Target, a bacterial transcriptional regulator of the HxlR family: MYNCPVELALDVIGGKWRAVILAHLKQRPHHYGELRRKVPGISEKMFVQRLRELQESGLVARAEVPPHVEYSLTGEGRSLGPALQALYDWGVERAARTGASIVGT

Starting design, a 90-residue minibinder: MEEKANEIYDEIESMSDEERLLLALEVYEIKKKKKNKELYWTLSDIYNAAFYNYGEDEGYEKYKELVKKIKVKDKEKVKKALKLIKELLQ

The site on the target combines helical residues (Y32, G33, E34, R36, R37, E44, K45, V48, R52), strand residues (R62, E64, H68, V69, Y71) and loop residues (H31, S43, P66, P67). It is rich in charged side chains, mostly positive, with tyrosines, valines and prolines offering nonpolar surface among them. All complexes here are computer models, so the binding outcomes drawn from them are predictions, not measurements.

Every substitution is in the binder, and target residues are always identified as such. Each mutant is compared with the template, meaning the best design so far. The first template is the starting design, which cannot be placed on the target with confidence.

What happens with E to D at position 2, in helix 1, and A to P at position 49, in helix 3? The mutant underperforms the template in silico. Neither has a reliable placement, so contacts cannot explain the result. Aspartate keeps the negative charge, whereas proline removes a backbone hydrogen bond donor and may distort helix 3.

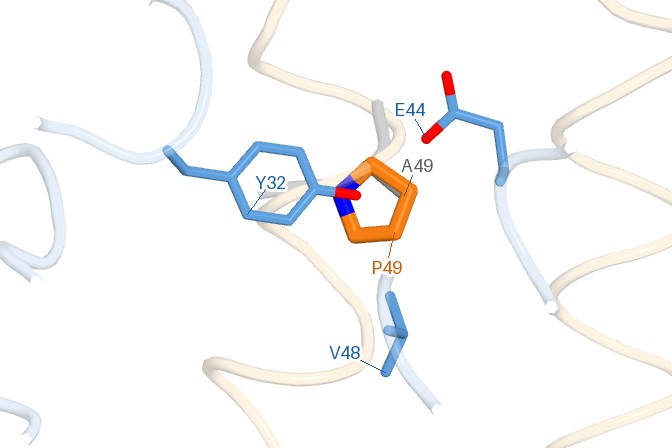
A to P at position 49, with the old side chain in gray, the new one in orange and target Y32, E44 and V48 in blue. These views use one predicted model apiece and draw its polar contacts as dashes; the text counts only contacts that most of the models share.

How does the binder fare with Y to I at position 47, in helix 3, and E to Y at position 56, in the following loop? It underperforms in silico, and its position on the target stays uncertain. Isoleucine gives up an aromatic ring and a hydroxyl, while the loop loses a negative charge that might suit this largely positive site.

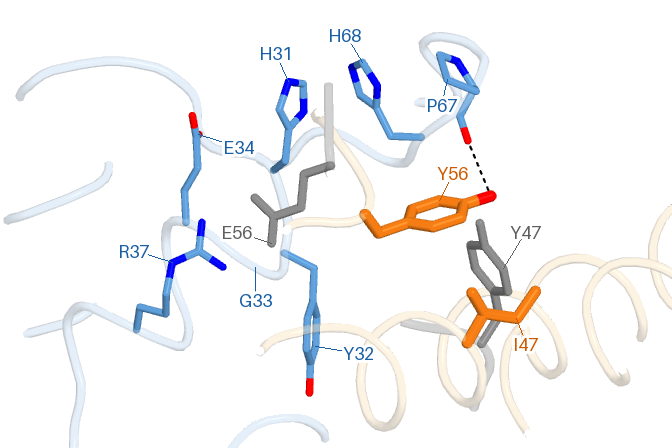
E to Y at position 56 and Y to I at position 47, with target H31, Y32, G33, E34, R37, P67 and H68.

What follows from E to K at position 13, in helix 1, and Y to K at position 52, in helix 3? In silico, the pair underperforms the template. There are no dependable contacts to compare, but both substitutions make the binder more positive, a plausible drawback against so many target arginines.

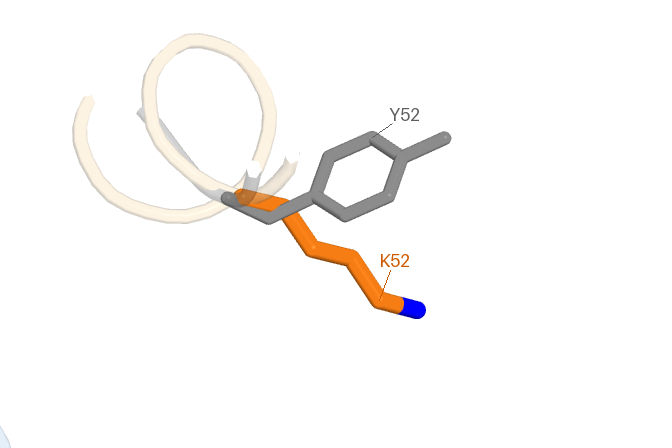
Y to K at position 52, with the old binder laid onto the new pose and no target residue near enough to draw.

Where do Y to K at position 9, in helix 1, and S to A at position 44, in helix 3, leave the design? It underperforms in silico, with no settled interface to show why. Lysine replaces a broad ring with a flexible, charged chain, and alanine removes a small hydrogen-bonding group. Either could be responsible.

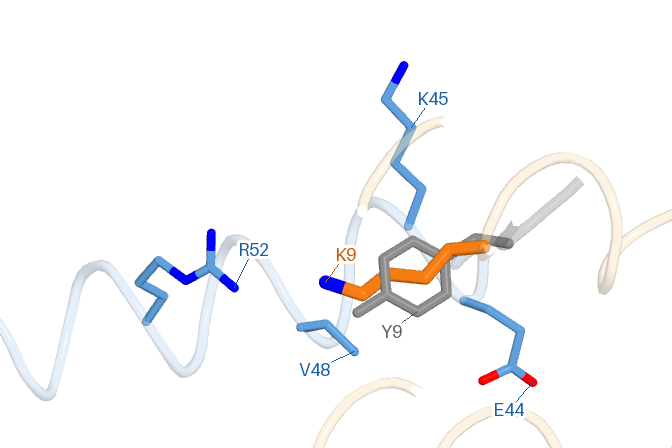
Y to K at position 9, shown with target E44, K45, V48 and R52.

What is the effect of R to Y at position 20, in helix 2, with E to N at loop position 56? This mutant underperforms the template in silico. Both substitutions replace a charged side chain with a neutral one that can form hydrogen bonds but not salt bridges. The modeled placement is too doubtful to confirm that a charge pair is lost.

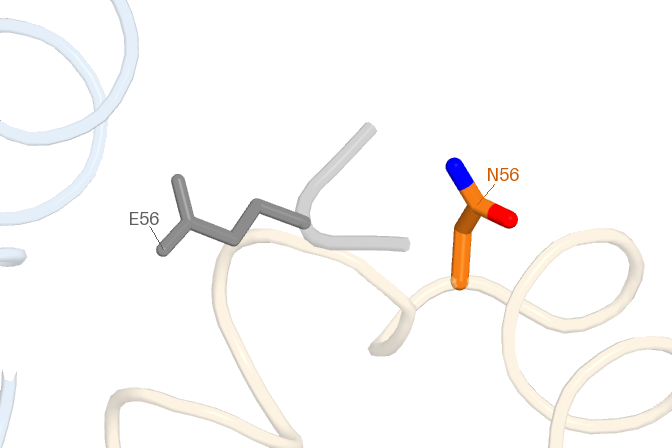
E to N at position 56, with the old binder superimposed on the new pose and no target residue within drawing range.

How do Y to N at position 9, in helix 1, and A to K at position 49, in helix 3, compare with the template? Together they underperform it in silico. No trustworthy contacts are available. Position 9 loses much of its nonpolar surface, and position 49 exchanges a methyl group for a long, charged chain that needs far more room.

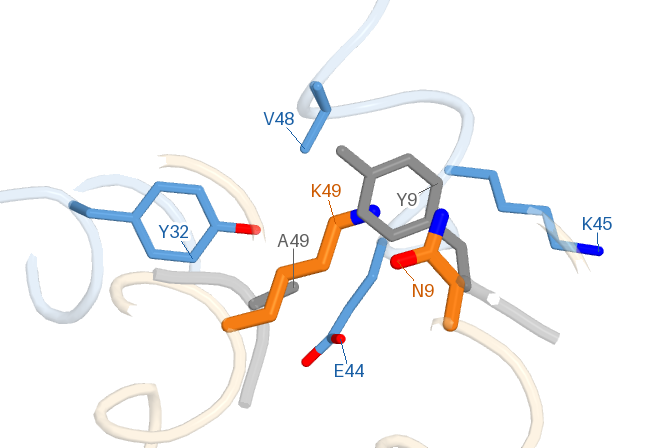
Y to N at position 9 and A to K at position 49, with target Y32, E44, K45 and V48.

What comes of D to I at position 10, in helix 1, and D to E at position 45, in helix 3? The result underperforms in silico, and its binding geometry is unresolved. Isoleucine removes an acid outright, while glutamate keeps one but extends it by a carbon. Either lost charge or altered reach could matter.

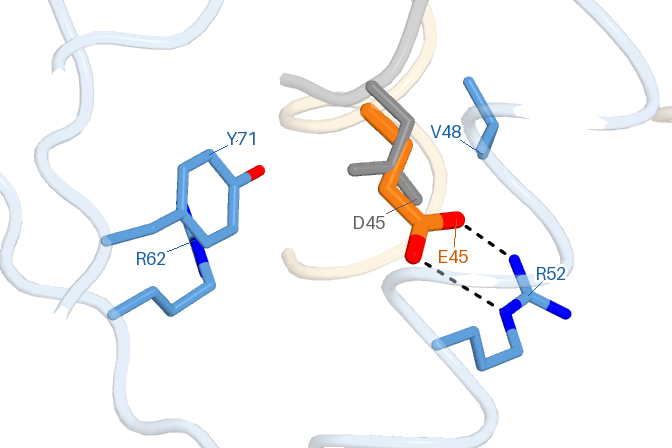
D to E at position 45, shown with target V48, R52, R62 and Y71.

What if helix 1 takes N to V at position 6 and E to K at position 13, while helix 3 takes F to G at position 51? The combination underperforms in silico. Without a credible pose, only general chemistry offers clues: valine and glycine are both modest or poor helix formers, glycine deletes a whole aromatic side chain, and lysine reverses a charge.

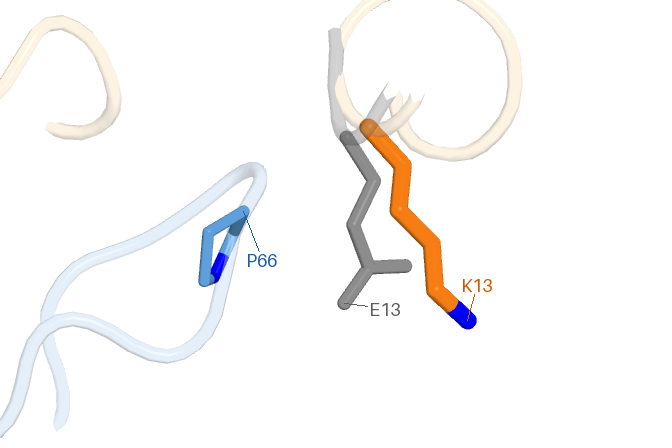
E to K at position 13, with the old binder laid onto the new pose and target P66 drawn.

How does the design respond to S to N at position 44, D to E at position 45 and Y to K at position 47, all in helix 3? It underperforms the template in silico. Within one turn, two polar side chains grow and a ring gives way to a positive charge. The uncertain interface cannot show which change is costly.

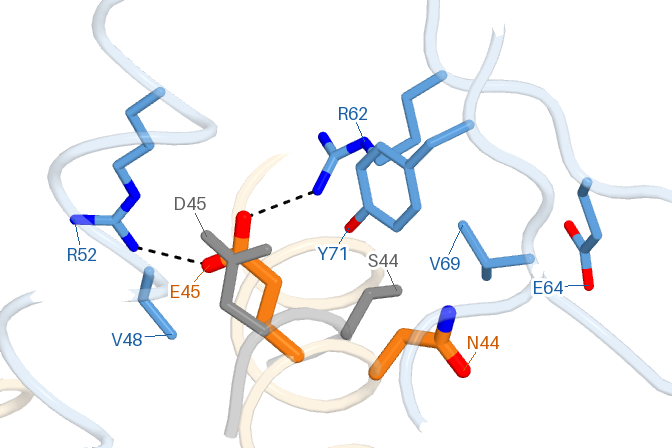
D to E at position 45 and S to N at position 44, with target V48, R52, R62, E64, V69 and Y71.

What results from Y to F at position 47 and N to I at position 48, in helix 3, plus E to Y at loop position 56? In silico, this mutant underperforms, and no clear docking arrangement emerges. It sheds a hydroxyl, an amide and a carboxylate in favor of greasier groups, which suggests that extra hydrophobic surface is not enough here.

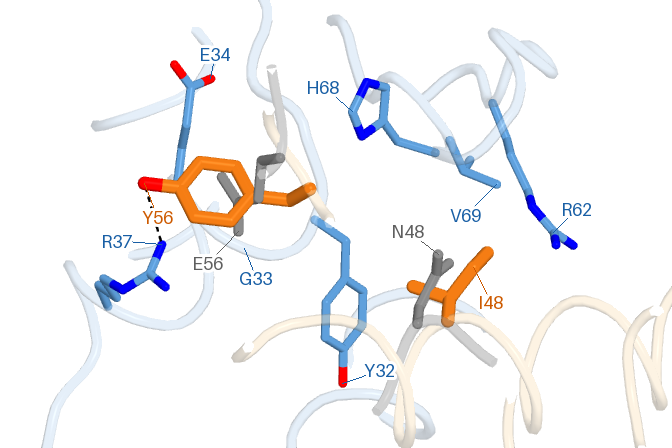
E to Y at position 56 and N to I at position 48, with target Y32, G33, E34, R37, R62, H68 and V69.

How does R to H at position 20, in helix 2, work alongside N to G at position 48 and A to V at position 49, in helix 3? The trio underperforms in silico, for reasons the modeled contacts cannot establish. Histidine is shorter than arginine and mostly uncharged, while flexible glycine beside branched valine may make helix 3 less stable.

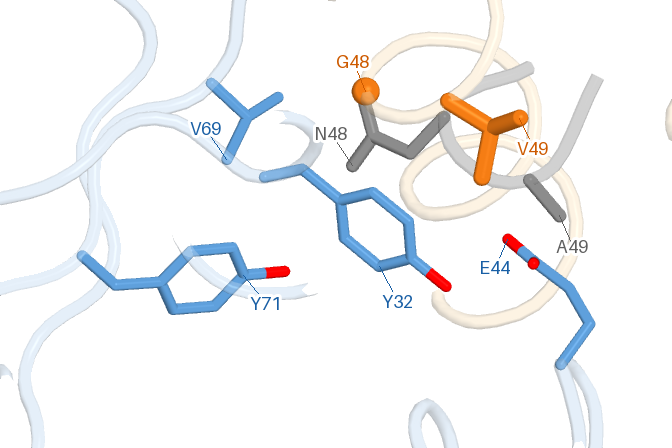
N to G at position 48 and A to V at position 49, with target Y32, E44, V69 and Y71.

What happens with A to G at position 49 in helix 3, D to Y at loop position 57 and Y to R at position 60 in helix 4? The mutant underperforms in silico and lacks a dependable placement. Proline, lysine, valine and glycine at position 49 have now all appeared in losing mutants. A small, helix-favoring residue may suit it, although none of these substitutions is tested alone.

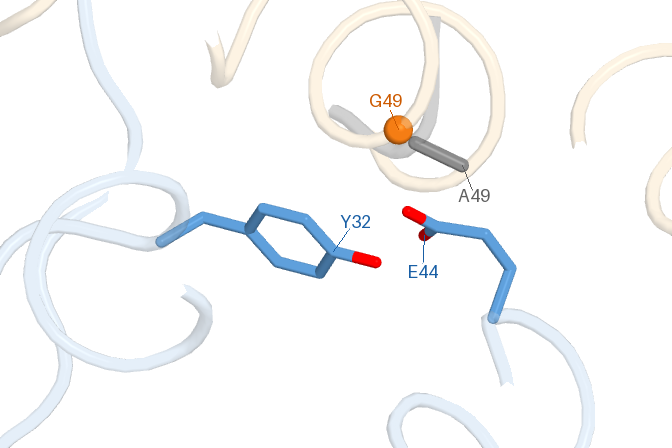
A to G at position 49, shown with target Y32 and E44.

Where does the binder stand after E to S at position 13, in helix 1, with Y to Q at position 40 and Y to I at position 52, in helix 3? It underperforms the template in silico. An acid and two aromatic rings disappear together, and the pose is too uncertain to tie the decline to any one of them.

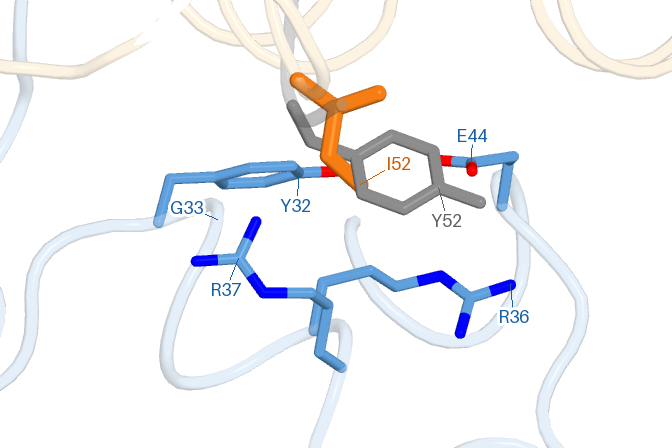
Y to I at position 52, shown with target Y32, G33, R36, R37 and E44.

What do R to Y at position 20, in helix 2, and S to A at position 44 with N to D at position 48, in helix 3, produce? They yield a mutant that underperforms in silico, again without interpretable contacts. Aspartate resembles asparagine in shape but adds charge and lacks its hydrogen bond donor. Loss of R20, shared with two earlier losing mutants, is another candidate.

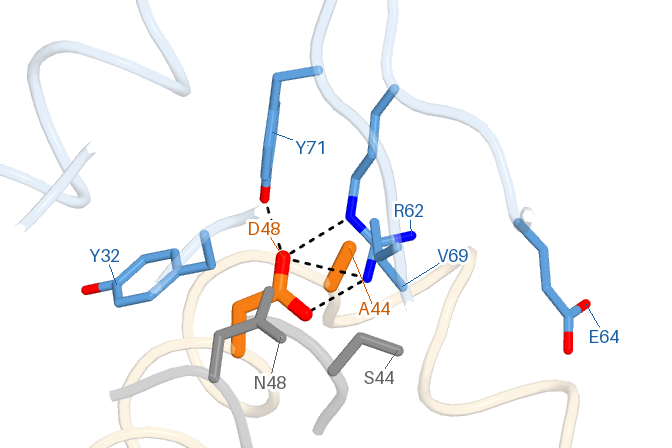
N to D at position 48 and S to A at position 44, with target Y32, R62, E64, V69 and Y71.

How do D to S at position 45, in helix 3, and E to V at loop position 56 affect the design? In silico it underperforms the template. Removing two carboxylates could weaken the expected attraction to a basic site, though no firm pose supports that inference.

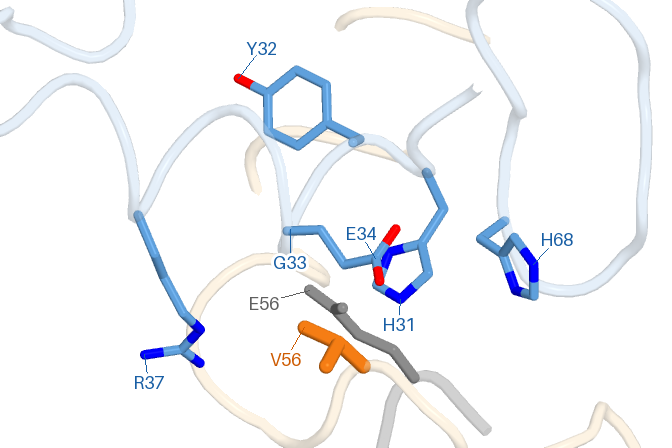
E to V at position 56, shown with target H31, Y32, G33, E34, R37 and H68.

What follows from Y to Q at position 9 in helix 1, Y to W at position 47 in helix 3 and E to W at loop position 58? This set underperforms in silico, and two large indole rings bring no definite interface. Position 9 has now taken three polar or charged replacements, always in losing company, so its nonpolar surface may be useful.

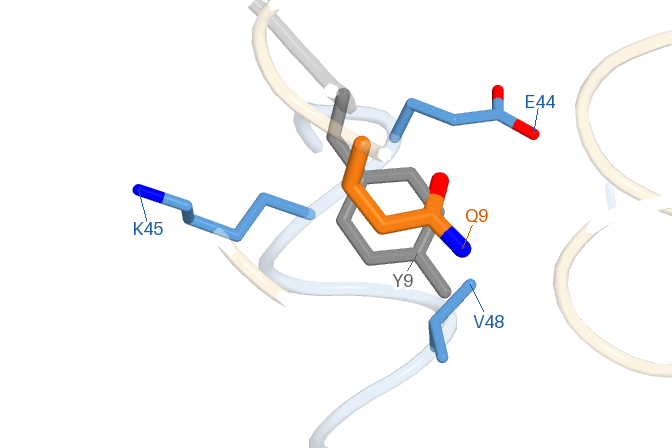
Y to Q at position 9, shown with target E44, K45 and V48.

How does the binder fare with S to N at loop position 16, plus W to F at position 41 and Y to S at position 52 in helix 3? It roughly matches the template in silico, so the starting design stays in that role. The placement is still unreliable. A smaller ring at 41 and no ring at 52 seem tolerable, although opposing effects could be canceling.

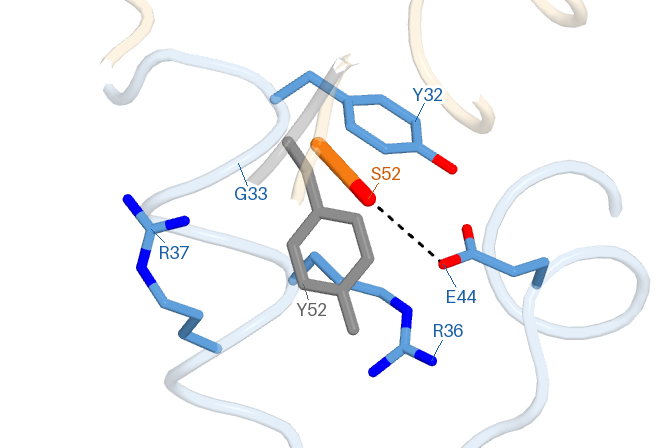
Y to S at position 52, shown with target Y32, G33, R36, R37 and E44.

What comes of Y to F at position 54 and V to L at position 72, both in loops? The mutant outperforms the template in silico and replaces it, carrying both substitutions forward. The binder can now be placed on the target, yet neither F54 nor L72 touches it consistently, so direct contacts do not explain the gain. Dropping a hydroxyl and enlarging an aliphatic side chain may improve the binder's internal packing, but the two contributions cannot be separated.

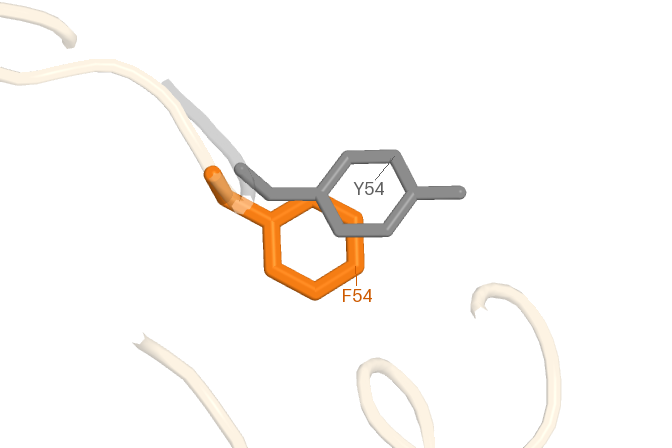
Y to F at position 54, with no target residue near enough to draw.

What is the effect of Y to L at position 9 and S to E at position 14, in helix 1, with Y to S at position 52, in helix 3? This mutant outperforms the template in silico by a wide margin, and all three substitutions are kept. L9 rests against target K45 and V48 just as Y9 does, suggesting that nonpolar surface matters more there than a ring. Position 14 makes no lasting target contact before or after.

In the template, Y52 lies against target Y32, G33, R36, R37 and E44. The smaller S52 retains the packing with target Y32 and a backbone hydrogen bond to target R37, and adds a hydrogen bond to target E44. Elsewhere, binder D10 gains packing against target K45, and binder E13 gains a salt bridge with target R36 while losing its packing against target E44. Binder E56 gives up its contact with target H31 and a backbone hydrogen bond to target H68.

A small polar residue at 52 may let the charged surfaces fit together better. However, the same serine appears earlier in a mutant that only matches its template, so the gain cannot be assigned to it alone.

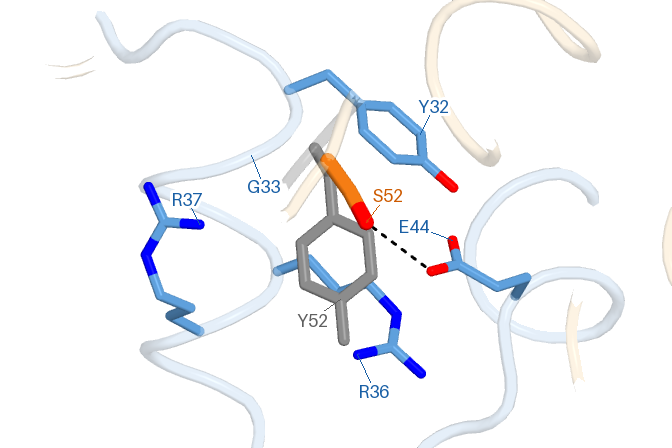
Y to S at position 52, drawn with target Y32, G33, R36, R37 and E44.

The best design overall, which far outperforms the start in silico and has a confidently predicted interface, is: MEEKANEILDEIEEMSDEERLLLALEVYEIKKKKKNKELYWTLSDIYNAAFSNFGEDEGYEKYKELVKKIKLKDKEKVKKALKLIKELLQ

It differs from the start in carrying L9, E14, S52, F54 and L72.

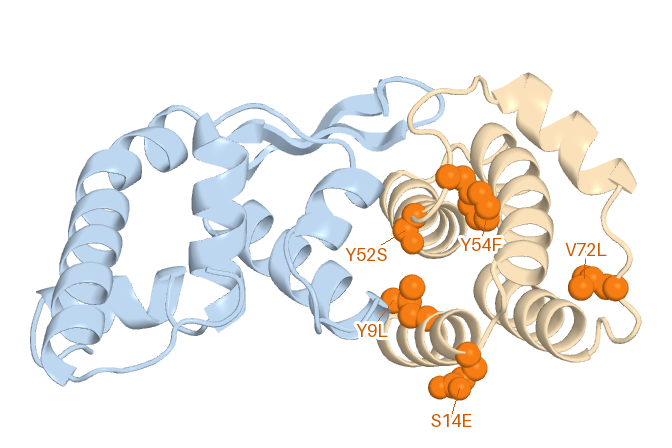
The whole final complex, with the target in pale blue, the binder in pale orange and side chains that differ from the start as orange spheres.

The predictions favor an interface centered on binder helix 3, with aromatic residues facing the target's strands and their connecting loop. Binder Y40 hydrogen-bonds to target E64, and W41 covers target R62, E64 and V69. Binder Y47, F51 and, from helix 4, Y60 gather around target P67. Y47 also hydrogen-bonds to that proline's backbone, which may explain why no replacement at 47 appears in a winning mutant.

Elsewhere on helix 3, the models favor compact side chains. The short acid D45 forms salt bridges with target R52 and R62, and the amide N48 hydrogen-bonds to target Y71 while touching target Y32 and V69. Small A49 sits against target E44, to which S52 hydrogen-bonds.

Around this center, the favored design pairs opposite charges: binder D10 with target K45, E13 with target R36, E56 with target R37, R20 with target E44 and K31 with target E64. The match is imperfect, since E13 also lies near target E44 and E56 near target E34. Nonpolar L9 meets target K45 and V48, while F54 and L72 appear to help indirectly as a pair.

Because every mutant combines substitutions, the cautions are inferences. The predictions argue against removing or reversing those paired charges, lengthening D45, replacing Y47, N48 or A49, putting a strongly polar residue at 9, or introducing proline or glycine into helix 3.